Substitutions in a nanobody against a DUF6968 protein

The target is a DUF6968 domain-containing protein from Gammaproteobacteria.

Target sequence: MKRAIVKARFDAISIEGEQLTVKIAIRAPEPDPKSAGGDWRCKVKLDGLGNKTFIYGVDALQALSLALKFVESELRAFTDAGWHFYLPGCPDHPVDMAACYFPQL

Starting nanobody, numbered sequentially along the chain: QVQLVESGGGLVQAGGSLRLSCAASGSLGDVLNMGWYRQAPGKQRELVATINSGGTTLYADSVKGRFTISRDNAKNTVYLQMNSLKPEDTAVYYCRHQAQEYFFLVDYWGQGTQVTVSS

Structures and binding outcomes here are computed, so they are plausible estimates rather than measurements.

Does changing leucine 58 to phenylalanine, in the binder's CDR2 loop, make it stick better? The starting design, which is the incumbent, has no reliable placement on the target, so the contacts of Leu58 are unknown.

Result: No, predicted binding is worse. The mutant cannot be placed reliably either, so no contact explains why the larger aromatic side chain fares badly.

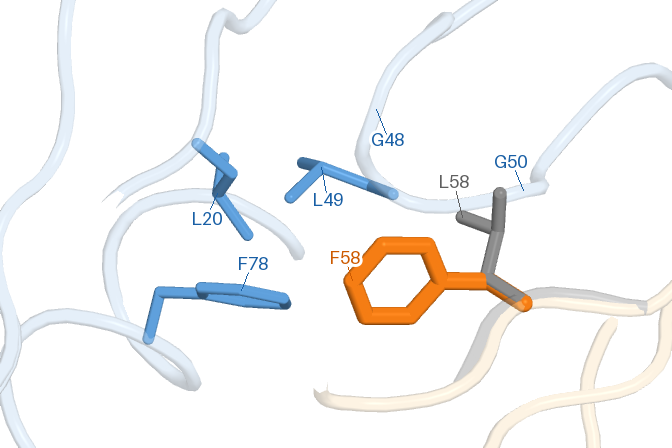
Leucine 58 (gray) to phenylalanine (orange), with target Leu49, Gly50 and Phe78 in blue and the old binder laid onto the new pose. These views use one predicted model apiece and draw its polar contacts as dashes; the text follows the consensus of the predictions, so the two can differ.

Phenylalanine 103 to methionine replaces a CDR3 ring, its partners unknown, with a flexible hydrophobic chain. Keep or toss?

Result: Either, as predicted binding is about the same, and the incumbent stays. Met103 rests against target Asp39, Gly57 and Val58, which suggests that another sizeable hydrophobic side chain can stand in here.

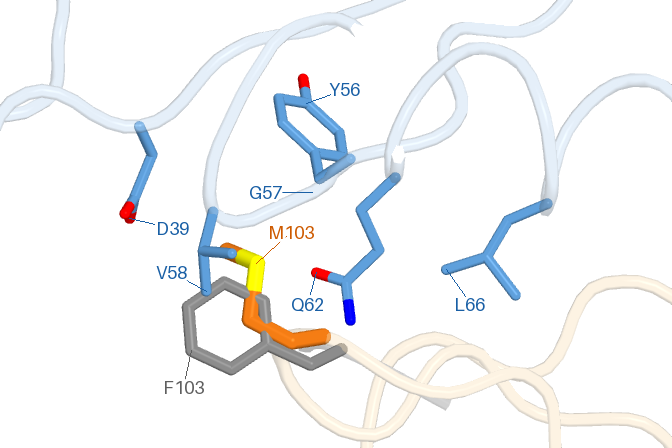
Phenylalanine 103 to methionine, with target Asp39, Gly57, Val58 and Gln62.

Is it neutral to combine leucine 58 to methionine, tyrosine 102 to histidine and phenylalanine 103 to serine? None of these CDR2 and CDR3 residues has established contacts in the incumbent.

Result: No, it is predicted to be detrimental, and the pose remains uncertain. Losing hydrophobic bulk at 103 may matter, but the three effects cannot be separated.

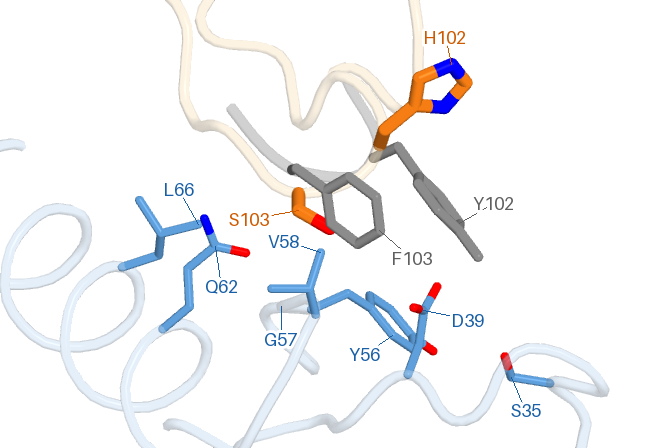
Phenylalanine 103 to serine and tyrosine 102 to histidine, with target Asp39, Tyr56, Gly57 and Val58.

Serine 53 to proline alters a CDR2 residue with no known partner. Is it beneficial, detrimental or neutral?

Result: Detrimental, by prediction. Proline restricts the backbone and could distort the loop, though there is no dependable pose to confirm this.

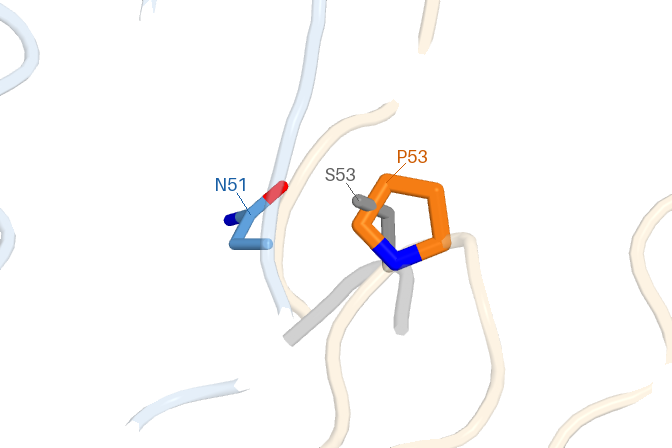
Serine 53 to proline, with target Asn51.

Does glutamine 98 to valine, at a CDR3 position whose contacts are unresolved, help the binder hold on?

Result: No, modelled binding stays roughly where it was, and Gln98 is retained. The mutant's placement is too uncertain to show why a shorter, nonpolar side chain is tolerated.

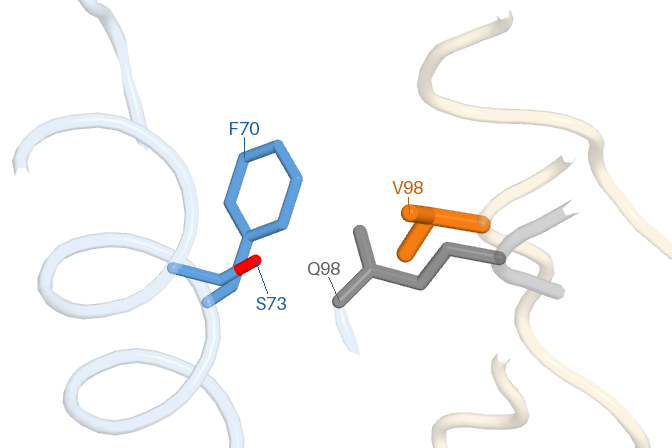
Glutamine 98 to valine, with target Phe70 and Ser73.

Glutamine 100 to isoleucine puts a branched hydrocarbon at another CDR3 position with undetermined contacts. Keep or toss?

Result: Toss; predicted binding worsens. The position may prefer a polar amide, but without a trustworthy pose that is a guess.

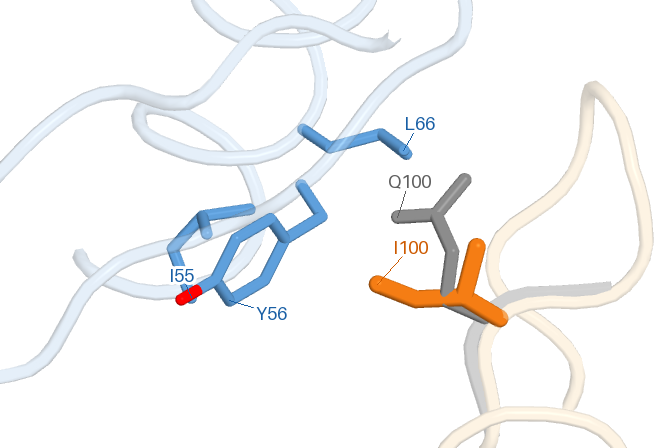
Glutamine 100 to isoleucine, with target Ile55, Tyr56 and Leu66 and the old binder laid onto the new pose.

Is leucine 32 to methionine, in CDR1, a neutral substitution? What the leucine touches in the incumbent is unclear.

Result: No, it is computed to be detrimental, again with no settled pose. Both residues are hydrophobic and similar in size, so leucine's branched shape may matter.

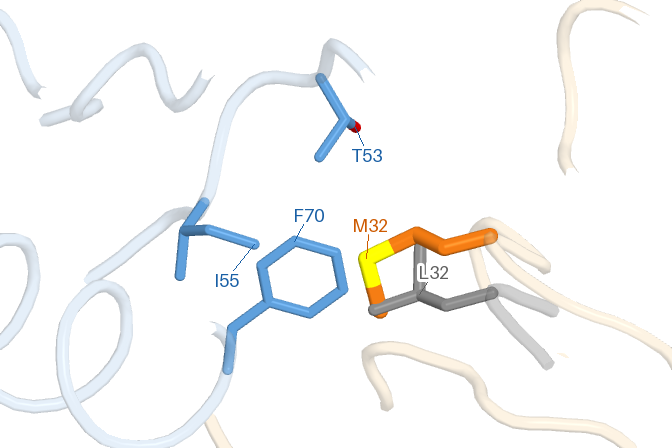
Leucine 32 to methionine, with target Thr53, Ile55 and Phe70.

One mutant joins threonine 56 to valine in CDR2 with tyrosine 102 to histidine and leucine 105 to valine in CDR3, all at positions with unknown contacts. Beneficial, detrimental or neutral?

Result: Detrimental in the prediction. Position 56 loses a hydroxyl and 105 loses reach, but the placement is unreliable and no single substitution can be blamed.

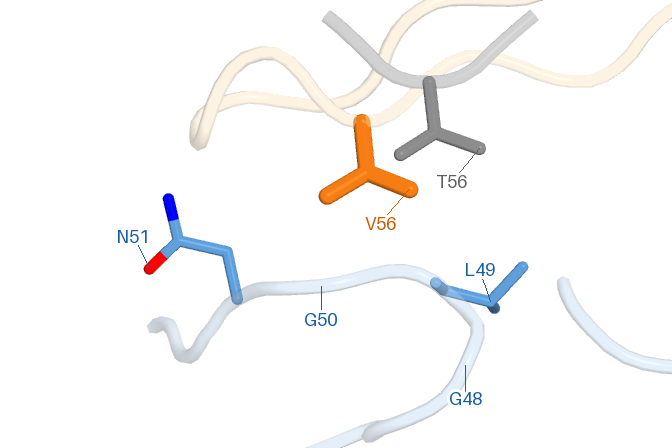
Threonine 56 to valine, with target Leu49, Gly50 and Asn51.

Does leucine 32 to alanine make the binder stick better? It trims this CDR1 side chain, whose partners are still undefined, to a methyl group.

Result: No, binding is expected to be worse. Lost hydrophobic surface is a plausible cause, although no firm pose supports it.

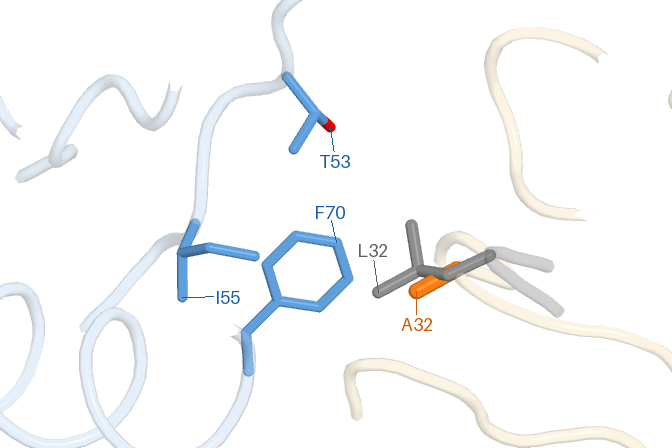
Leucine 32 to alanine, with target Thr53, Ile55 and Phe70.

Leucine 32 to threonine puts a short, polar, branched side chain at the same unresolved binder position. Keep or toss?

Result: Toss; computed binding worsens, and the pose is still doubtful. Together with methionine and alanine, this suggests that both the size and the shape of leucine count.

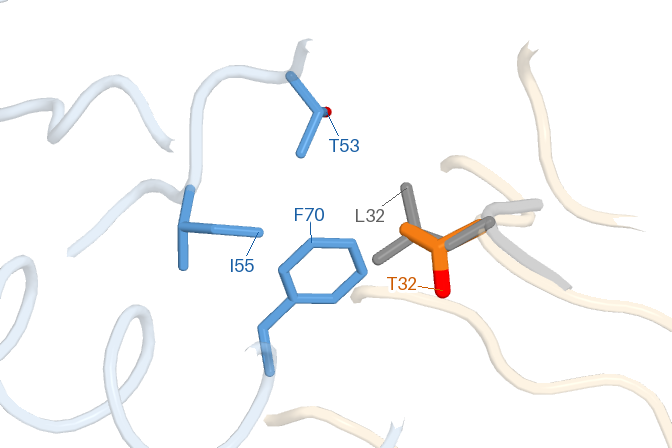
Leucine 32 to threonine, with target Thr53, Ile55 and Phe70.

Is tyrosine 59 to histidine neutral? It puts a smaller, more polar ring at a CDR2 position with no established contacts.

Result: No, it is predicted to be beneficial, and this mutant becomes the incumbent. The binder can now be placed on the target, yet His59 makes no consistent contact with it. The benefit may be indirect, perhaps through the positioning of CDR2.

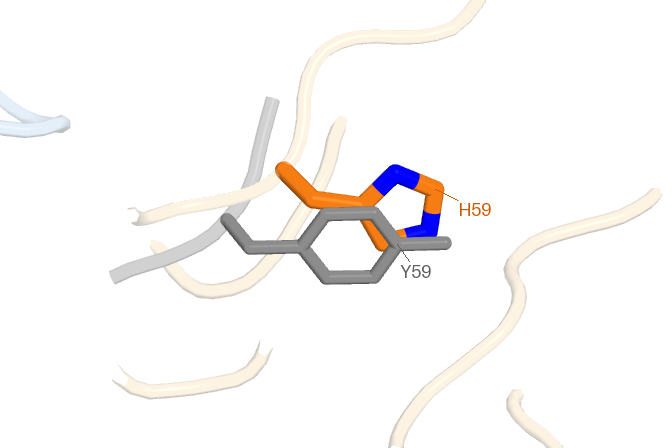
Tyrosine 59 to histidine, with no target residue close enough to be drawn.

In CDR3, Arg96 hydrogen-bonds to Ser73 on a target helix. Which label fits arginine 96 to lysine: beneficial, detrimental or neutral?

Result: Detrimental, as modelled. Lys96 keeps the positive charge but has no lasting target contact, possibly because it lacks arginine's reach and its several hydrogen-bond donors.

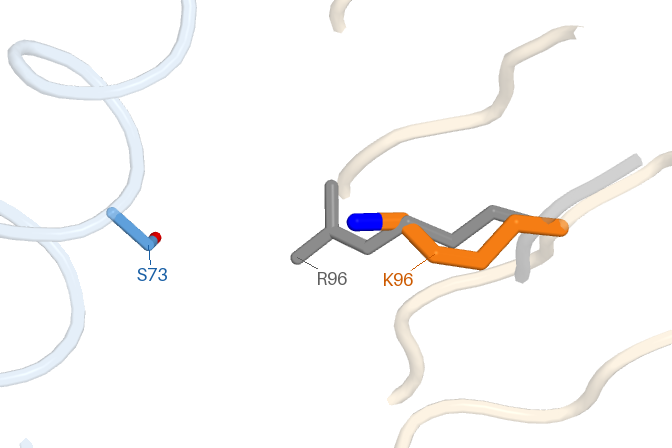
Arginine 96 to lysine, with target Ser73.

Do aspartate 30 to arginine in CDR1, with glutamine 100 to asparagine and tyrosine 102 to glycine in CDR3, improve binding? Asp30 only grazes target Tyr56, Gln100 lies against that tyrosine and hydrogen-bonds to its backbone, and Tyr102 has no regular partner.

Result: Yes, predicted binding improves, and all three join His59 in the incumbent. Arg30 packs against target Tyr56, Asn100 preserves the glutamine's interactions, and Gly102 brushes target Tyr56 and Gly57. Elsewhere, binder Leu32 gains contact with target Ile55, and the backbone of binder Phe103 hydrogen-bonds to target Gln62. Binder Leu47, Arg96 and Phe103 lose their respective contacts with target Ala77, Ser73 and Asp39, so the Arg96 bond appears dispensable in this setting.

Arginine's long chain and flat, charged tip suit an aromatic neighbor, and glycine may let CDR3 settle differently, but the credit belongs to the set.

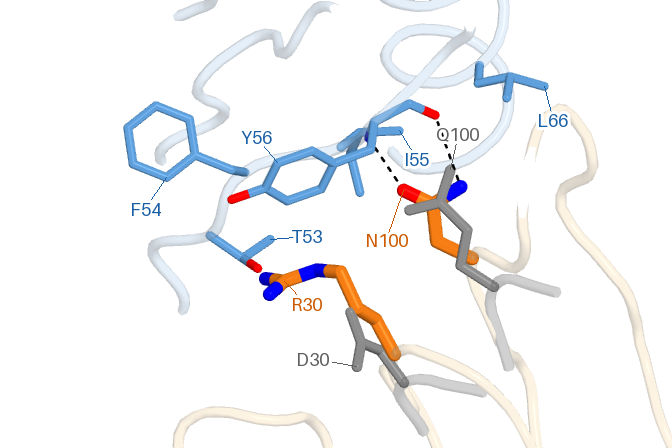
Glutamine 100 to asparagine and aspartate 30 to arginine, with target Phe54, Ile55 and Tyr56.

Arginine 30 to asparagine, asparagine 100 to glutamine and valine 106 to isoleucine: keep or toss? Binder Arg30 and Asn100 both engage target Tyr56, while Val106 in CDR3 has no stable target contact.

Result: Toss; predicted binding is far worse. Asn30 only skims target Phe54 and Tyr56, Gln100 retains the Tyr56 interactions, and Ile106 finds no partner. Binder Phe103 gains packing around target Tyr56 and Gly57 but loses its bond to Gln62, and binder Asn52 loses its bond to the backbone of target Leu49. Thinner packing at 30 and the missing hydrogen bonds could explain the drop, though no substitution is tested alone.

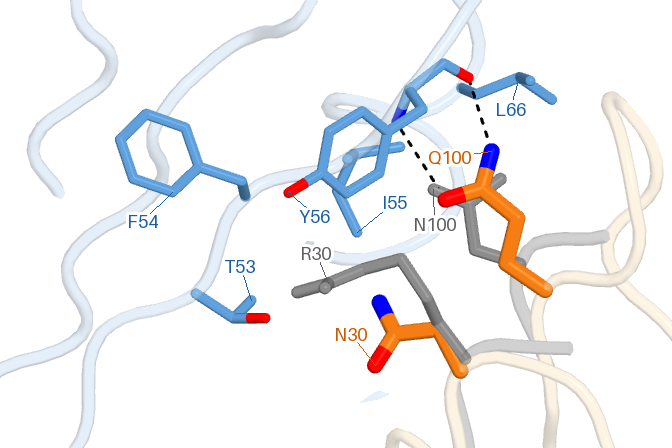
Asparagine 100 to glutamine and arginine 30 to asparagine, with target Phe54, Ile55 and Tyr56.

Is glycine 54 to asparagine a neutral change? This CDR2 glycine makes only light contact with target Gly50 and Asn51.

Result: No, it is computed to be beneficial and enters the incumbent. Asn54 hydrogen-bonds to the backbone of target Lys52. Binder Asn52 and Thr56 gain bonds to the backbone of target Gly50, with Thr56 leaving target Leu49, and binder Leu47 regains target Ala77. The added amide probably helps fasten CDR2 along the exposed backbone of this target strand.

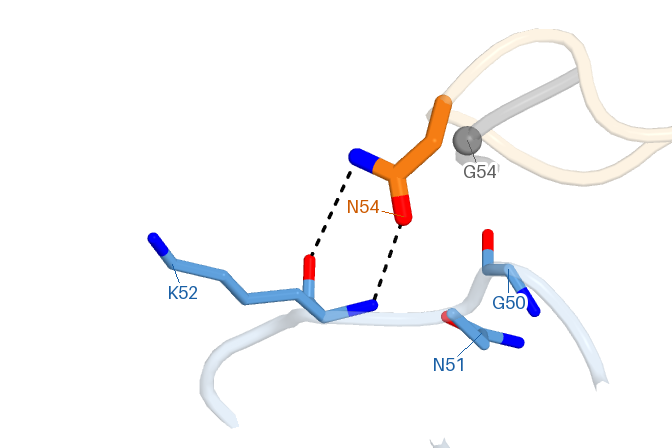
Glycine 54 to asparagine, with target Gly50, Asn51 and Lys52.

Is the combination of methionine 34 to glutamate, glutamine 98 to arginine and valine 106 to isoleucine beneficial, detrimental or neutral? Binder Gln98 sits against target Phe70 and hydrogen-bonds to Ser73, whereas Met34 in CDR1 and Val106 in CDR3 make no persistent target contact.

Result: Detrimental, according to the prediction. Arg98 keeps the Ser73 bond but loses Phe70, and Glu34 and Ile106 stay unengaged, although binder Phe103 adds packing against target Gln62. The lost aromatic contact may hurt, as may a charge at 34, which usually points into a nanobody's core.

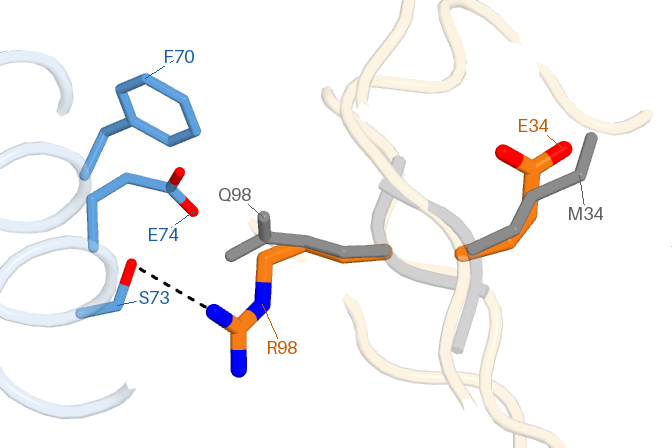
Glutamine 98 to arginine and methionine 34 to glutamate, with target Phe70, Ser73 and Glu74.

Binder Leu32 now nestles against target Ile55 and Phe70. Does leucine 32 to phenylalanine tighten the grip?

Result: No, modelled binding is far worse. Phe32 touches Phe70 but loses Ile55, and binder Gln98 also loses its packing against Phe70. The rigid ring probably fits poorly where leucine bridges the target's strand and helix.

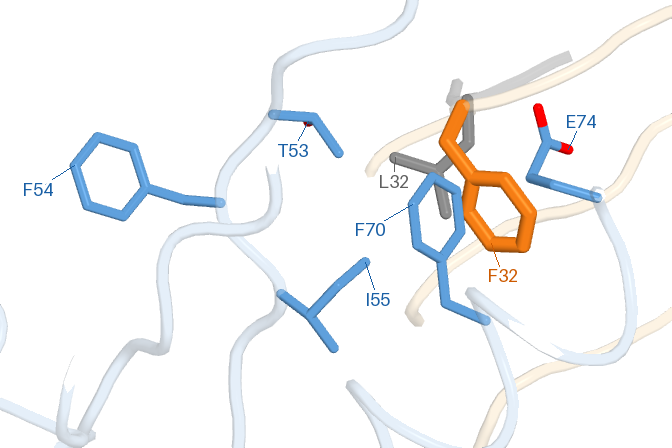
Leucine 32 to phenylalanine, with target Ile55, Phe70 and Glu74.

Asparagine 52 to alanine, asparagine 54 to aspartate and leucine 58 to glutamine, all in CDR2: keep or toss? Asn52 hydrogen-bonds to the target backbone at Leu49 and Gly50 and touches Asn51. Asn54 bonds to the backbone of target Lys52, and Leu58 covers target Ala77, Phe78 and Ala81.

Result: Toss; predicted binding is far worse, and the binder can no longer be placed reliably. Removing one amide, replacing another with a charge and making a hydrophobic contact polar could each contribute.

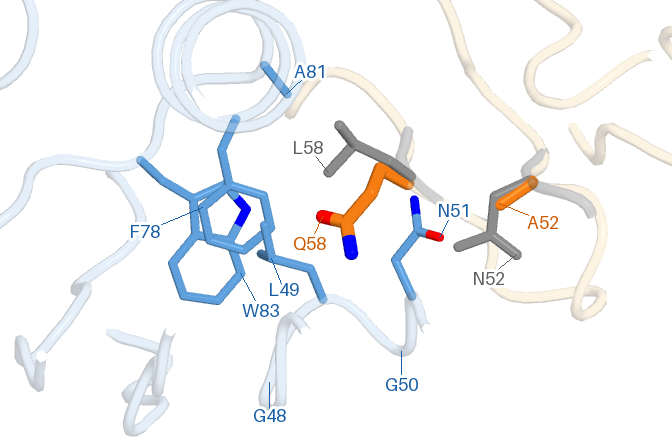
Leucine 58 to glutamine and asparagine 52 to alanine, laid onto the earlier design's pose, with target Leu49, Gly50, Asn51, Phe78 and Ala81.

The best design carries aspartate 30 to arginine, glycine 54 to asparagine, tyrosine 59 to histidine, glutamine 100 to asparagine and tyrosine 102 to glycine. It is predicted to bind far better than the start, with moderate confidence in the interface.

Final sequence: QVQLVESGGGLVQAGGSLRLSCAASGSLGRVLNMGWYRQAPGKQRELVATINSNGTTLHADSVKGRFTISRDNAKNTVYLQMNSLKPEDTAVYYCRHQANEGFFLVDYWGQGTQVTVSS

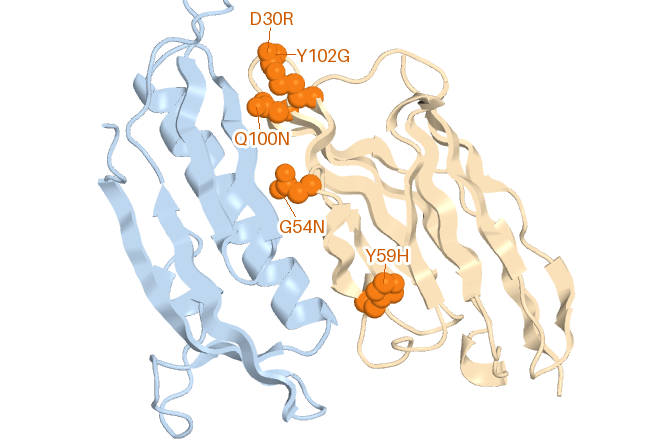
The final complex, with the target pale blue, the binder pale orange and the side chains that differ from the start as orange spheres.

Against this target, the predictions favor well-fitted hydrophobic side chains. Binder Leu32 spans target Ile55 and Phe70, and Leu58 covers target Ala77, Phe78 and Ala81. Binder Leu105 meets target Leu66, Lys69 and Phe70, while position 103 accepts phenylalanine or methionine against target Asp39, Gly57 and Val58.

They also favor short polar side chains that hydrogen-bond to the target's backbone: binder Asn52, Asn54 and Thr56 along target Leu49 to Lys52, and Asn100 at target Tyr56, where binder Arg30 also packs. On the helical side, binder Gln98 and Asn33 bond to target Ser73 and Glu74. The binder's His59 is favored without a direct contact, and Gly102 as part of a set with Arg30 and Asn100.

The predictions argue against replacing binder Leu32 with anything smaller, more flexible or aromatic, and against proline at 53, phenylalanine at 58, lysine at 96 and isoleucine at 100. They also disfavor stripping CDR2 of its amides and its leucine together.